Interviewer: The target is a DUF659 domain-containing protein from Cephalotus follicularis, or possibly one domain of it: MEKAFNVQARENVKSEIARMFYSGGLSFNLTRNPYYVRSYISCANSMIPGFVSPGYNALRTTLLQRERASIERLLQPIKGTWSEKGISVVCDGWSDAQRRPLINFMVASKGGAIFLKVVNTQKEYKDKFYIASLITDTIAEVGPQNVVQVITDNAPVCKSAGAIVEMRYPFIFWTPCVVHTLNLALKNICAAKILRKMRLHMRNVLGLQWFLMMLYL

The starting minibinder is: SRERETVAELYEDIEKLLDEFFDKLDEILDNIDGDDAEEFAAKAMVAFLEFQQDLFYEVRKAGLSPEVYEMIKKIFKKLRDAFVSSFQ

Modelled complex:
Amino acid sequence: MEKAFNVQARENVKSEIARMFYSGGLSFNLTRNPYYVRSYISCANSMIPGFVSPGYNALRTTLLQRERASIERLLQPIKGTWSEKGISVVCDGWSDAQRRPLINFMVASKGGAIFLKVVNTQKEYKDKFYIASLITDTIAEVGPQNVVQVITDNAPVCKSAGAIVEMRYPFIFWTPCVVHTLNLALKNICAAKILRKMRLHMRNVLGLQWFLMMLYL
Amino acid sequence: SRERETVAELYEDIEKLLDEFFDKLDEILDNIDGDDAEEFAAKAMVAFLEFQQDLFYEVRKAGLSPEVYEMIKKIFKKLRDAFVSSFQ
Repeated sequence: MEKAFNVQARENVKSEIARMFYSGGLSFNLTRNPYYVRSYISCANSMIPGFVSPGYNALRTTLLQRERASIERLLQPIKGTWSEKGISVVCDGWSDAQRRPLINFMVASKGGAIFLKVVNTQKEYKDKFYIASLITDTIAEVGPQNVVQVITDNAPVCKSAGAIVEMRYPFIFWTPCVVHTLNLALKNICAAKILRKMRLHMRNVLGLQWFLMMLYL
Repeated sequence: SRERETVAELYEDIEKLLDEFFDKLDEILDNIDGDDAEEFAAKAMVAFLEFQQDLFYEVRKAGLSPEVYEMIKKIFKKLRDAFVSSFQ
């Protein structure tokens, strides 16, 4: 019966896939990747005579370069908007599943957010000078003429690094992201009350401080 | 001075950006469930960072002397502190 042959064939394929995981030491989380599922469905549902799975060299060279080029083409419309409204460089620290200390960099712009890079900092002394060097290198890569702010967390080392960046690029603002501070303050306050307080306070600060500056000028 | 006039005109642009920021916050408030302060704070922080990007860009375009630019920078840091303090 065709159904019995299909059952055996499916079980044989499942065994080959499982063997690949065990012998290759692959993470089982790979099965949750959409392209794991899509790849096997595409192969199972298509008649592709002469198909050979991509090899080690193709994955490392031509296929990698082709996927990078495809991604770059998708990003060009967004990057084309950077000179219109300026950009922010976002620097955020984090640990991967192997607990390696990572710092990622993104660009935030009116055209959207773009991931730039991840830096493994495992063997680095992460003082203010090292963090500032990563930030200034990133600013140079994206073009400092377009960068108007750098956003980090509010850790003391990031504040100190931000000061170094502002000295190097006087027209770039360092801004701490203070989400943790906001969370601590919110236990007993409704949003409408927060907005009323904020509107009054921010308008008063801007108005008074600008007026005082105008008197000085 | 010409720079003083530029700074006065810049203030009008900054007030307009601040008005737009509060319009955005009013919209966020209208769209959250049950006056949820934590959801409001997360969305307000994003709106604030976008507002600051617009502010810094307008100031950059004004072509001000480094001395005046530094004074404006200090004002914006106080404005950020006012934003944060509203949640405390």

Designer: Every structure and binding effect here is computed rather than measured.

Interviewer: The first variant gives the binder tryptophan in place of Asp26, phenylalanine in place of Met71 and glutamate in place of Leu79.

Designer: On the target, Asp26 pairs with Arg199, Met71 touches Met213 and Tyr216, and Leu79 meets Met202. The result is a large predicted loss. Trp26 gives up the salt bridge, Phe71 loses Tyr216, and Glu79 turns to hydrogen-bond with His201. Placing a charge near the greasy Met202 may be costly.

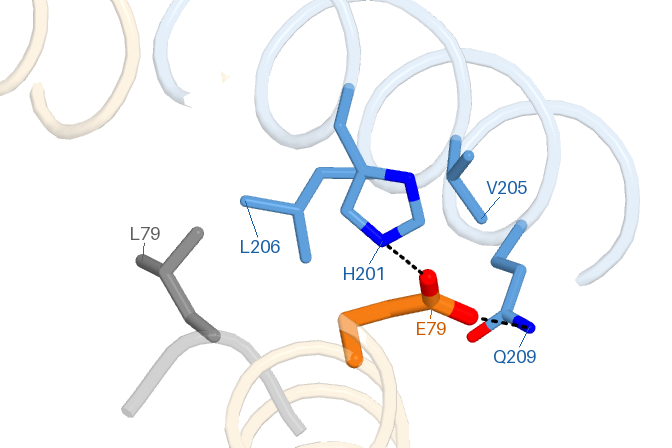
Glutamate (orange) in place of Leu79 (gray, overlaid on the new pose), with the target's His201, Val205, Leu206 and Gln209 in blue. Each close-up shows one of several predicted models, with close polar atoms joined by dashes; the text goes by what most predictions agree on, which may be fewer bonds.

Interviewer: What about glutamine in place of Phe22 and leucine in place of Phe87?

Designer: Phe22 spans the target's Leu195, Met198, Arg199, Met202 and Arg203, while Phe87 nestles among Leu182, Leu186, Ile194 and Met198. The calculation disfavors this variant. Gln22 hydrogen-bonds to the arginines but leaves the nonpolar residues, and Leu87 keeps only Leu182 and Met198. Lost hydrophobic coverage probably outweighs the new bonds.

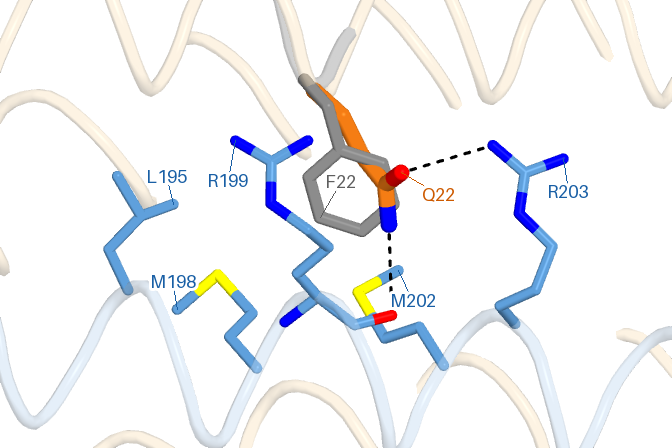
Glutamine in place of Phe22, beside the target's Met198, Arg199, Met202 and Arg203.

Interviewer: And leucine in place of Phe40, tyrosine in place of Lys78 and phenylalanine in place of Leu79?

Designer: Phe40 covers the target's Ala191, Ile194 and Leu195, Lys78 hydrogen-bonds to Gln209, and Leu79 touches Met202. The modelled interaction gets weaker. Leu40 reaches only Leu186, Tyr78 switches to His201 and Val205, and Phe79 finds no new partner. Uncovering the patch around Leu195 may contribute.

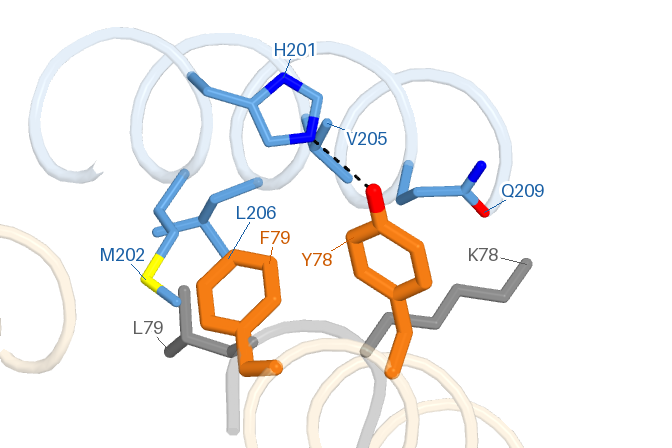
Tyrosine in place of Lys78 and phenylalanine in place of Leu79, near the target's His201, Met202 and Gln209.

Interviewer: Suppose we put glutamate in place of both Asp19 and Asp26.

Designer: They form salt bridges with the target's Arg203 and Arg199, respectively. The prediction is essentially unchanged, so the starting design remains the incumbent. Both bridges survive, presumably because flexible arginines accommodate the longer acids.

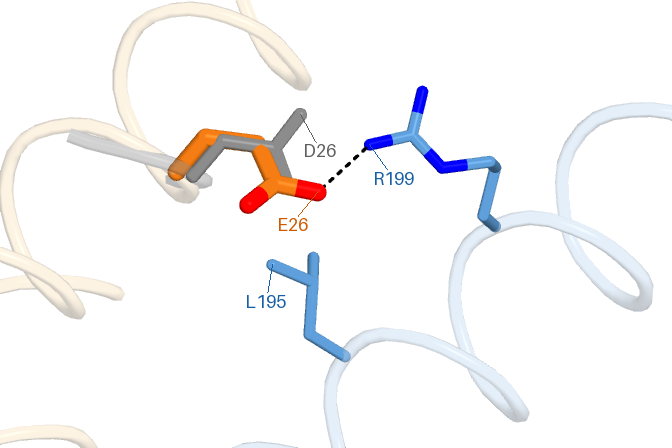
Glutamate in place of Asp26, with the target's Leu195 and Arg199.

Interviewer: How about valine in place of Glu38, isoleucine in place of Gln53 and tyrosine in place of Ala82?

Designer: Glu38 leans on the target's Leu186, Gln53 hydrogen-bonds to Gly86 and Ser88, and Ala82 faces His201 and Met202. This is a poorer predicted binder. Tyr82 adds Met198, but Val38 loses steady contact and Ile53 only grazes the surface. A short, branched hydrocarbon may suit that polar site badly.

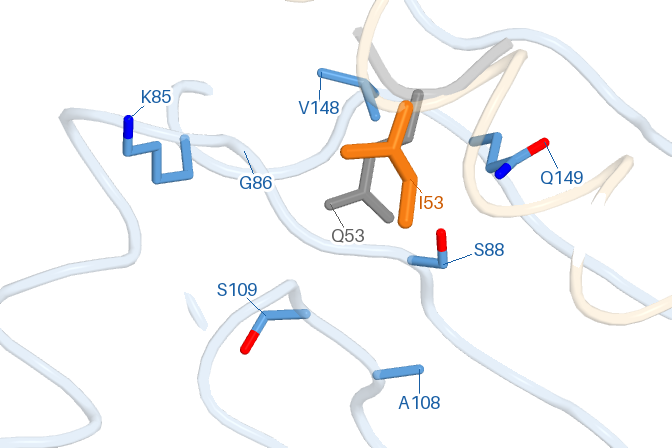
Isoleucine in place of Gln53, near the target's Gly86, Ser88 and Gln149.

Interviewer: What happens with methionine in place of Phe56, phenylalanine in place of Tyr57 and lysine in place of Arg60?

Designer: Phe56 contacts the target's Val148, Gln149 and Phe173. Tyr57 hydrogen-bonds to the backbone of Glu84, and Arg60 to that of Gln145, Val147 and Phe171. The modelled interaction holds about steady, and the incumbent stays. Met56 keeps Val148 and Phe173, Phe57 trades its bond for contact with Val148, and Lys60 still bonds to Gln145. Added packing may offset the lost bonds.

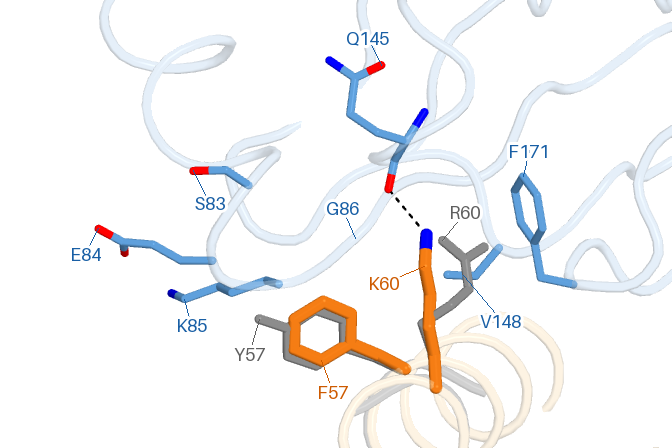
Phenylalanine in place of Tyr57 and lysine in place of Arg60, with the target's Glu84, Gln145, Val148 and Phe171.

Interviewer: Take tryptophan in place of Tyr11, threonine in place of Phe22 and methionine in place of Arg80.

Designer: Tyr11 rests against the target's Leu206 and Trp210, Phe22 covers the patch around Met198, and Arg80 touches Pro176. The variant is disfavored by the calculation. Trp11 adds Gly207 and Met80 shifts to Val178, but Thr22 retains only Arg199, again suggesting that the ring matters.

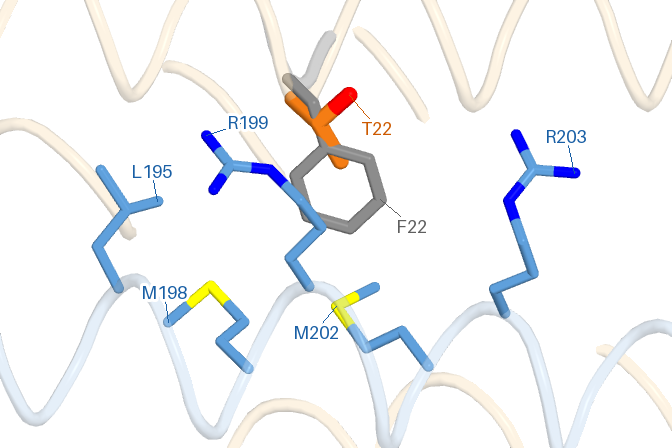
Threonine in place of Phe22, facing the target's Leu195, Met198, Arg199 and Met202.

Interviewer: And tryptophan in place of both Asp35 and Phe56, with isoleucine in place of Phe83?

Designer: Asp35 hydrogen-bonds to the target's backbone at Ala191 and Ala192, Phe56 lies by Val148, Gln149 and Phe173, and Phe83 meets Met198 and Met202. That brings a predicted loss. Trp35 forfeits those bonds, Trp56 loses Val148, and Ile83 loses Met198. Any of these could be responsible.

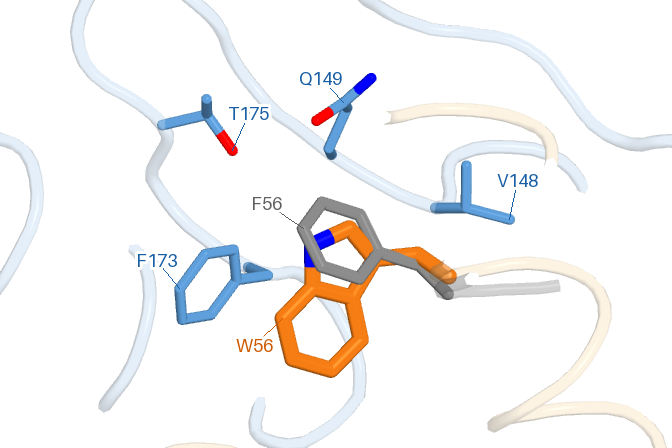
Tryptophan in place of Phe56, beside the target's Val148, Gln149 and Phe173.

Interviewer: What of isoleucine in place of Phe22, valine in place of Phe83 and tryptophan in place of Ser86?

Designer: All three touch the target's Met198, and both rings also reach Met202. The modelled interaction weakens. Trp86 adds His201 and Met202, but Ile22 keeps only Arg199 and Val83 only Met202. Being hydrophobic seems insufficient without a ring's reach.

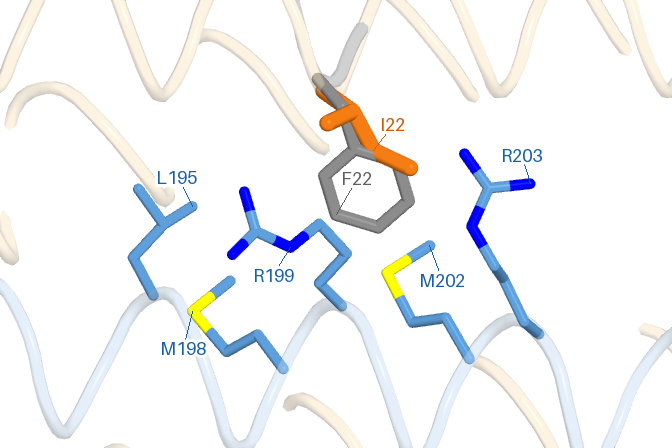
Isoleucine in place of Phe22, with the target's Met198, Arg199 and Met202.

Interviewer: Consider tyrosine in place of Gln53, leucine in place of Phe56 and phenylalanine in place of Ser86.

Designer: Gln53 bonds to the target's Gly86 and Ser88, Phe56 contacts Val148, Gln149 and Phe173, and Ser86 touches Met198. The calculation disfavors it. Tyr53 bonds to the backbone of Lys85 and Gly86, Leu56 drops Gln149, and Phe86 adds Lys197 and His201. Elsewhere, the binder's Phe21 loses Met198 and Phe22 loses Leu195, so the bulkier residues may disturb the overall fit.

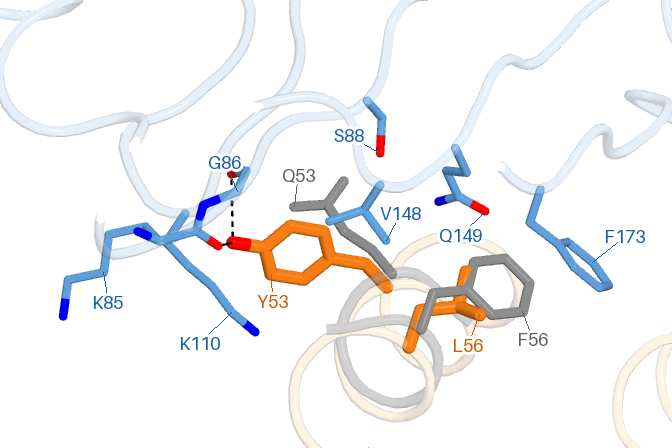
Tyrosine in place of Gln53 and leucine in place of Phe56, near the target's Gly86, Ser88, Val148 and Phe173.

Interviewer: How about alanine in place of Val7, leucine in place of Glu15 and arginine in place of Gln53?

Designer: Val7 touches the target's Trp210, Met214 and Leu217, Glu15 has no steady partner, and Gln53 bonds to Gly86 and Ser88. This is a better predicted binder and becomes the incumbent. Ala7 keeps Met214 and hydrogen-bonds through its backbone to Trp210, Leu15 brushes Leu206, and Arg53 lies along Ile87 and Ser109 without glutamine's bonds. Alanine may let the helix sit closer, but the contacts offer no clear explanation.

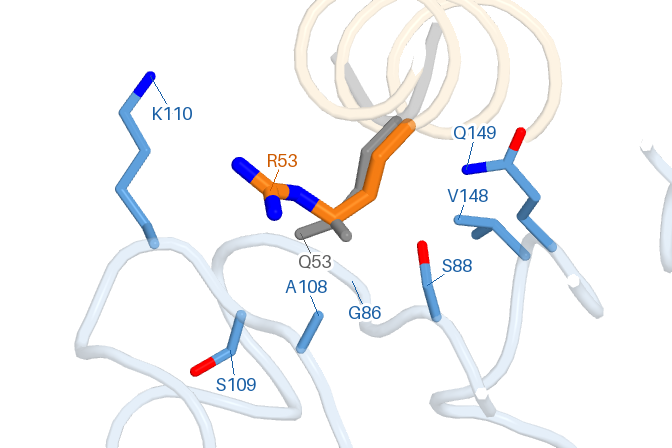
Arginine in place of Gln53, near the target's Ser88, Ser109 and Lys110.

Interviewer: On that incumbent, what about alanine in place of Leu25, leucine in place of Gln52 and phenylalanine in place of Tyr57?

Designer: Leu25 touches the target's Leu195 and Met198, Gln52 hydrogen-bonds to Gln149 and Thr175, and Tyr57 bonds to Glu84. There is a predicted gain, and all three edits carry forward. Ala25 keeps Leu195, Leu52 rests against Thr175, and Phe57 adds Gly86 and Val148. Nonpolar groups may be cheaper to bury here, though Phe57 also appears in an earlier neutral variant and cannot claim the credit.

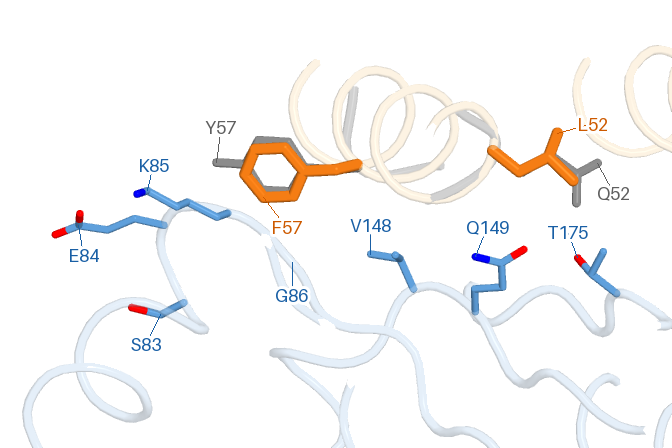
Phenylalanine in place of Tyr57 and leucine in place of Gln52, with the target's Glu84, Val148, Gln149 and Thr175.

Interviewer: And tyrosine in place of both Met45 and Arg53, with valine in place of Lys73?

Designer: Met45 covers the target's Cys177, Val178 and Val179, Arg53 meets Ile87 and Ser109, and Lys73 bonds to Pro170's backbone while touching Phe173. The modelled interaction gets much weaker. Tyr45 keeps methionine's contacts and bonds to Pro176's backbone, but Tyr53 makes only glancing contact and Val73 reaches just Phe171. Rigid side chains may fit these sites less well than flexible ones.

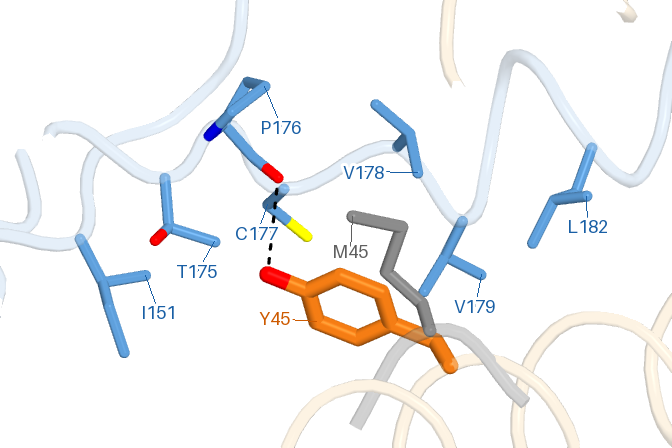
Tyrosine in place of Met45, beside the target's Pro176, Cys177, Val178 and Val179.

Interviewer: Suppose we have proline in place of Asp23 and valine in place of both Leu79 and Ala82.

Designer: Asp23 skims the target's Arg199, Leu79 touches Met202, and Ala82 meets His201, Met202 and Val205. This is a far poorer predicted binder. Pro23 has no steady contact, Val79 adds Leu206, and Val82 loses Val205. These modest shifts explain little, but proline disrupts helices and valine suits them poorly, so the binder's own structure may suffer.

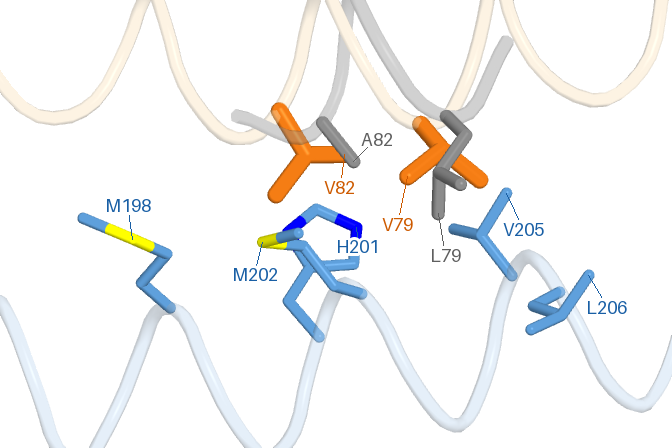
Valine in place of Ala82 and Leu79, near the target's His201, Met202, Val205 and Leu206.

Interviewer: What about lysine in place of Asp26 and tyrosine in place of Phe48?

Designer: Asp26 pairs with the target's Arg199, and Phe48 now only grazes Met202. The calculation favors this variant, making it the incumbent. Lys26 just brushes Leu195 and Tyr48 stays marginal, while the binder's Asp19 takes over Arg199 and Leu18 gains Met202. The benefit may be indirect, although similar shifts also occur in disfavored variants.

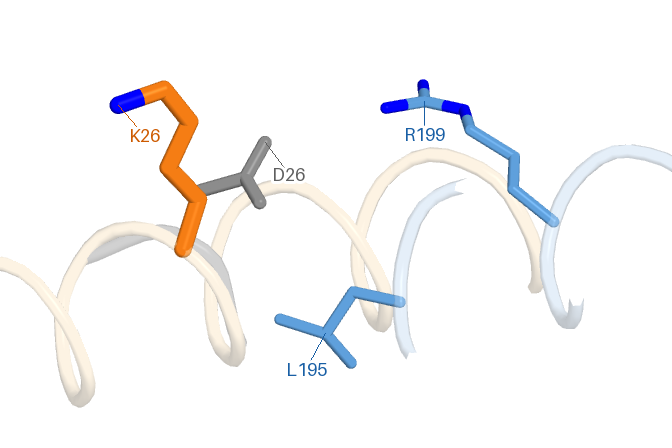
Lysine in place of Asp26, with the target's Leu195 and Arg199.

Interviewer: And glycine in place of both Ala8 and Phe56, with tyrosine in place of Phe87?

Designer: Ala8 skims the target's Met214, Phe56 contacts Val148, Gln149 and Phe173, and Phe87 sits among Val178, Thr181, Leu182, Ala185, Ile194 and Met198. The predicted loss is large. Gly8 stays marginal, Gly56 all but vacates its site, and Tyr87 loses Val178, Thr181 and Ile194. The glycines probably loosen their helices, and a hydroxyl may not suit that largely nonpolar pocket.

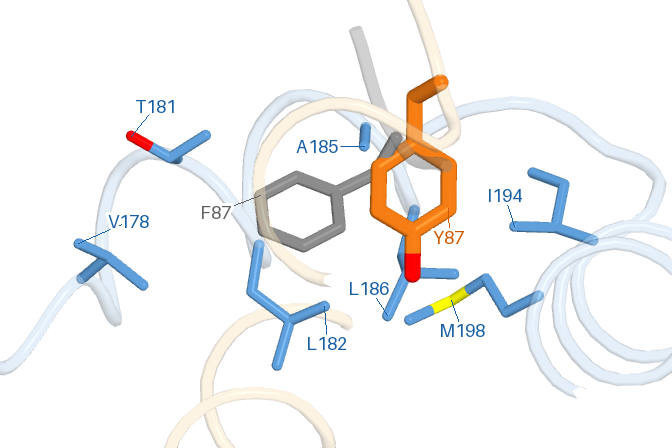
Tyrosine in place of Phe87, among the target's Val178, Leu182, Ala185, Ile194 and Met198.

Interviewer: Which design comes out best overall?

Designer: The incumbent carrying Ala7, Leu15, Ala25, Lys26, Tyr48, Leu52, Arg53 and Phe57. It is a far better predicted binder than the start, with a confidently modelled interface: SRERETAAELYEDILKLLDEFFDKAKEILDNIDGDDAEEFAAKAMVAYLEFLRDLFFEVRKAGLSPEVYEMIKKIFKKLRDAFVSSFQ

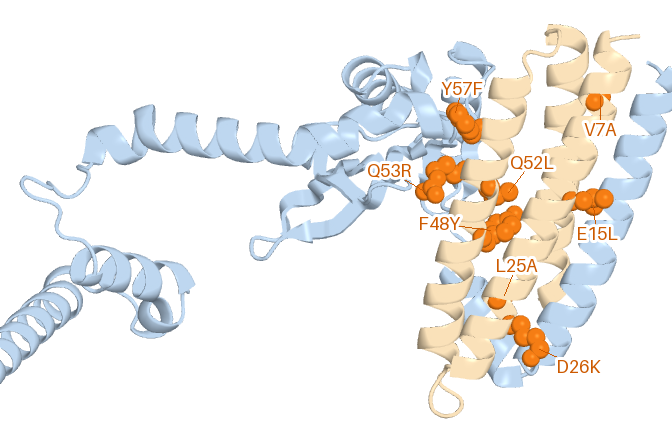
The final complex, with the target pale blue, the binder pale orange and the side chains that differ from the start as orange spheres.

Interviewer: So what does this target want from a binder?

Designer: No edit appears alone, so each preference is an inference. The predictions favor phenylalanine at binder positions 22, 40, 83 and 87, covering the target's hydrophobic surface around Leu182, Leu195, Met198 and Met202, with leucine at 79. They favor a sizeable nonpolar residue at 56, phenylalanine or perhaps methionine, against Val148 and Phe173, flanked by leucine at 52 and phenylalanine at 57.

The best model also keeps the binder's Tyr11 against the target's Trp210, Met45 against Val178, and Arg60 and Lys73 bonded to the target backbone. Asp19 serves the target's Arg199 and Arg203, so position 26 need not be acidic. Alanine fits at 7 and 25, and arginine or glutamine at 53.

The predictions argue against shrinking the anchoring rings or making them polar, putting a charge at 79, adding bulk at 82 or 86, and placing proline or glycine within the helices.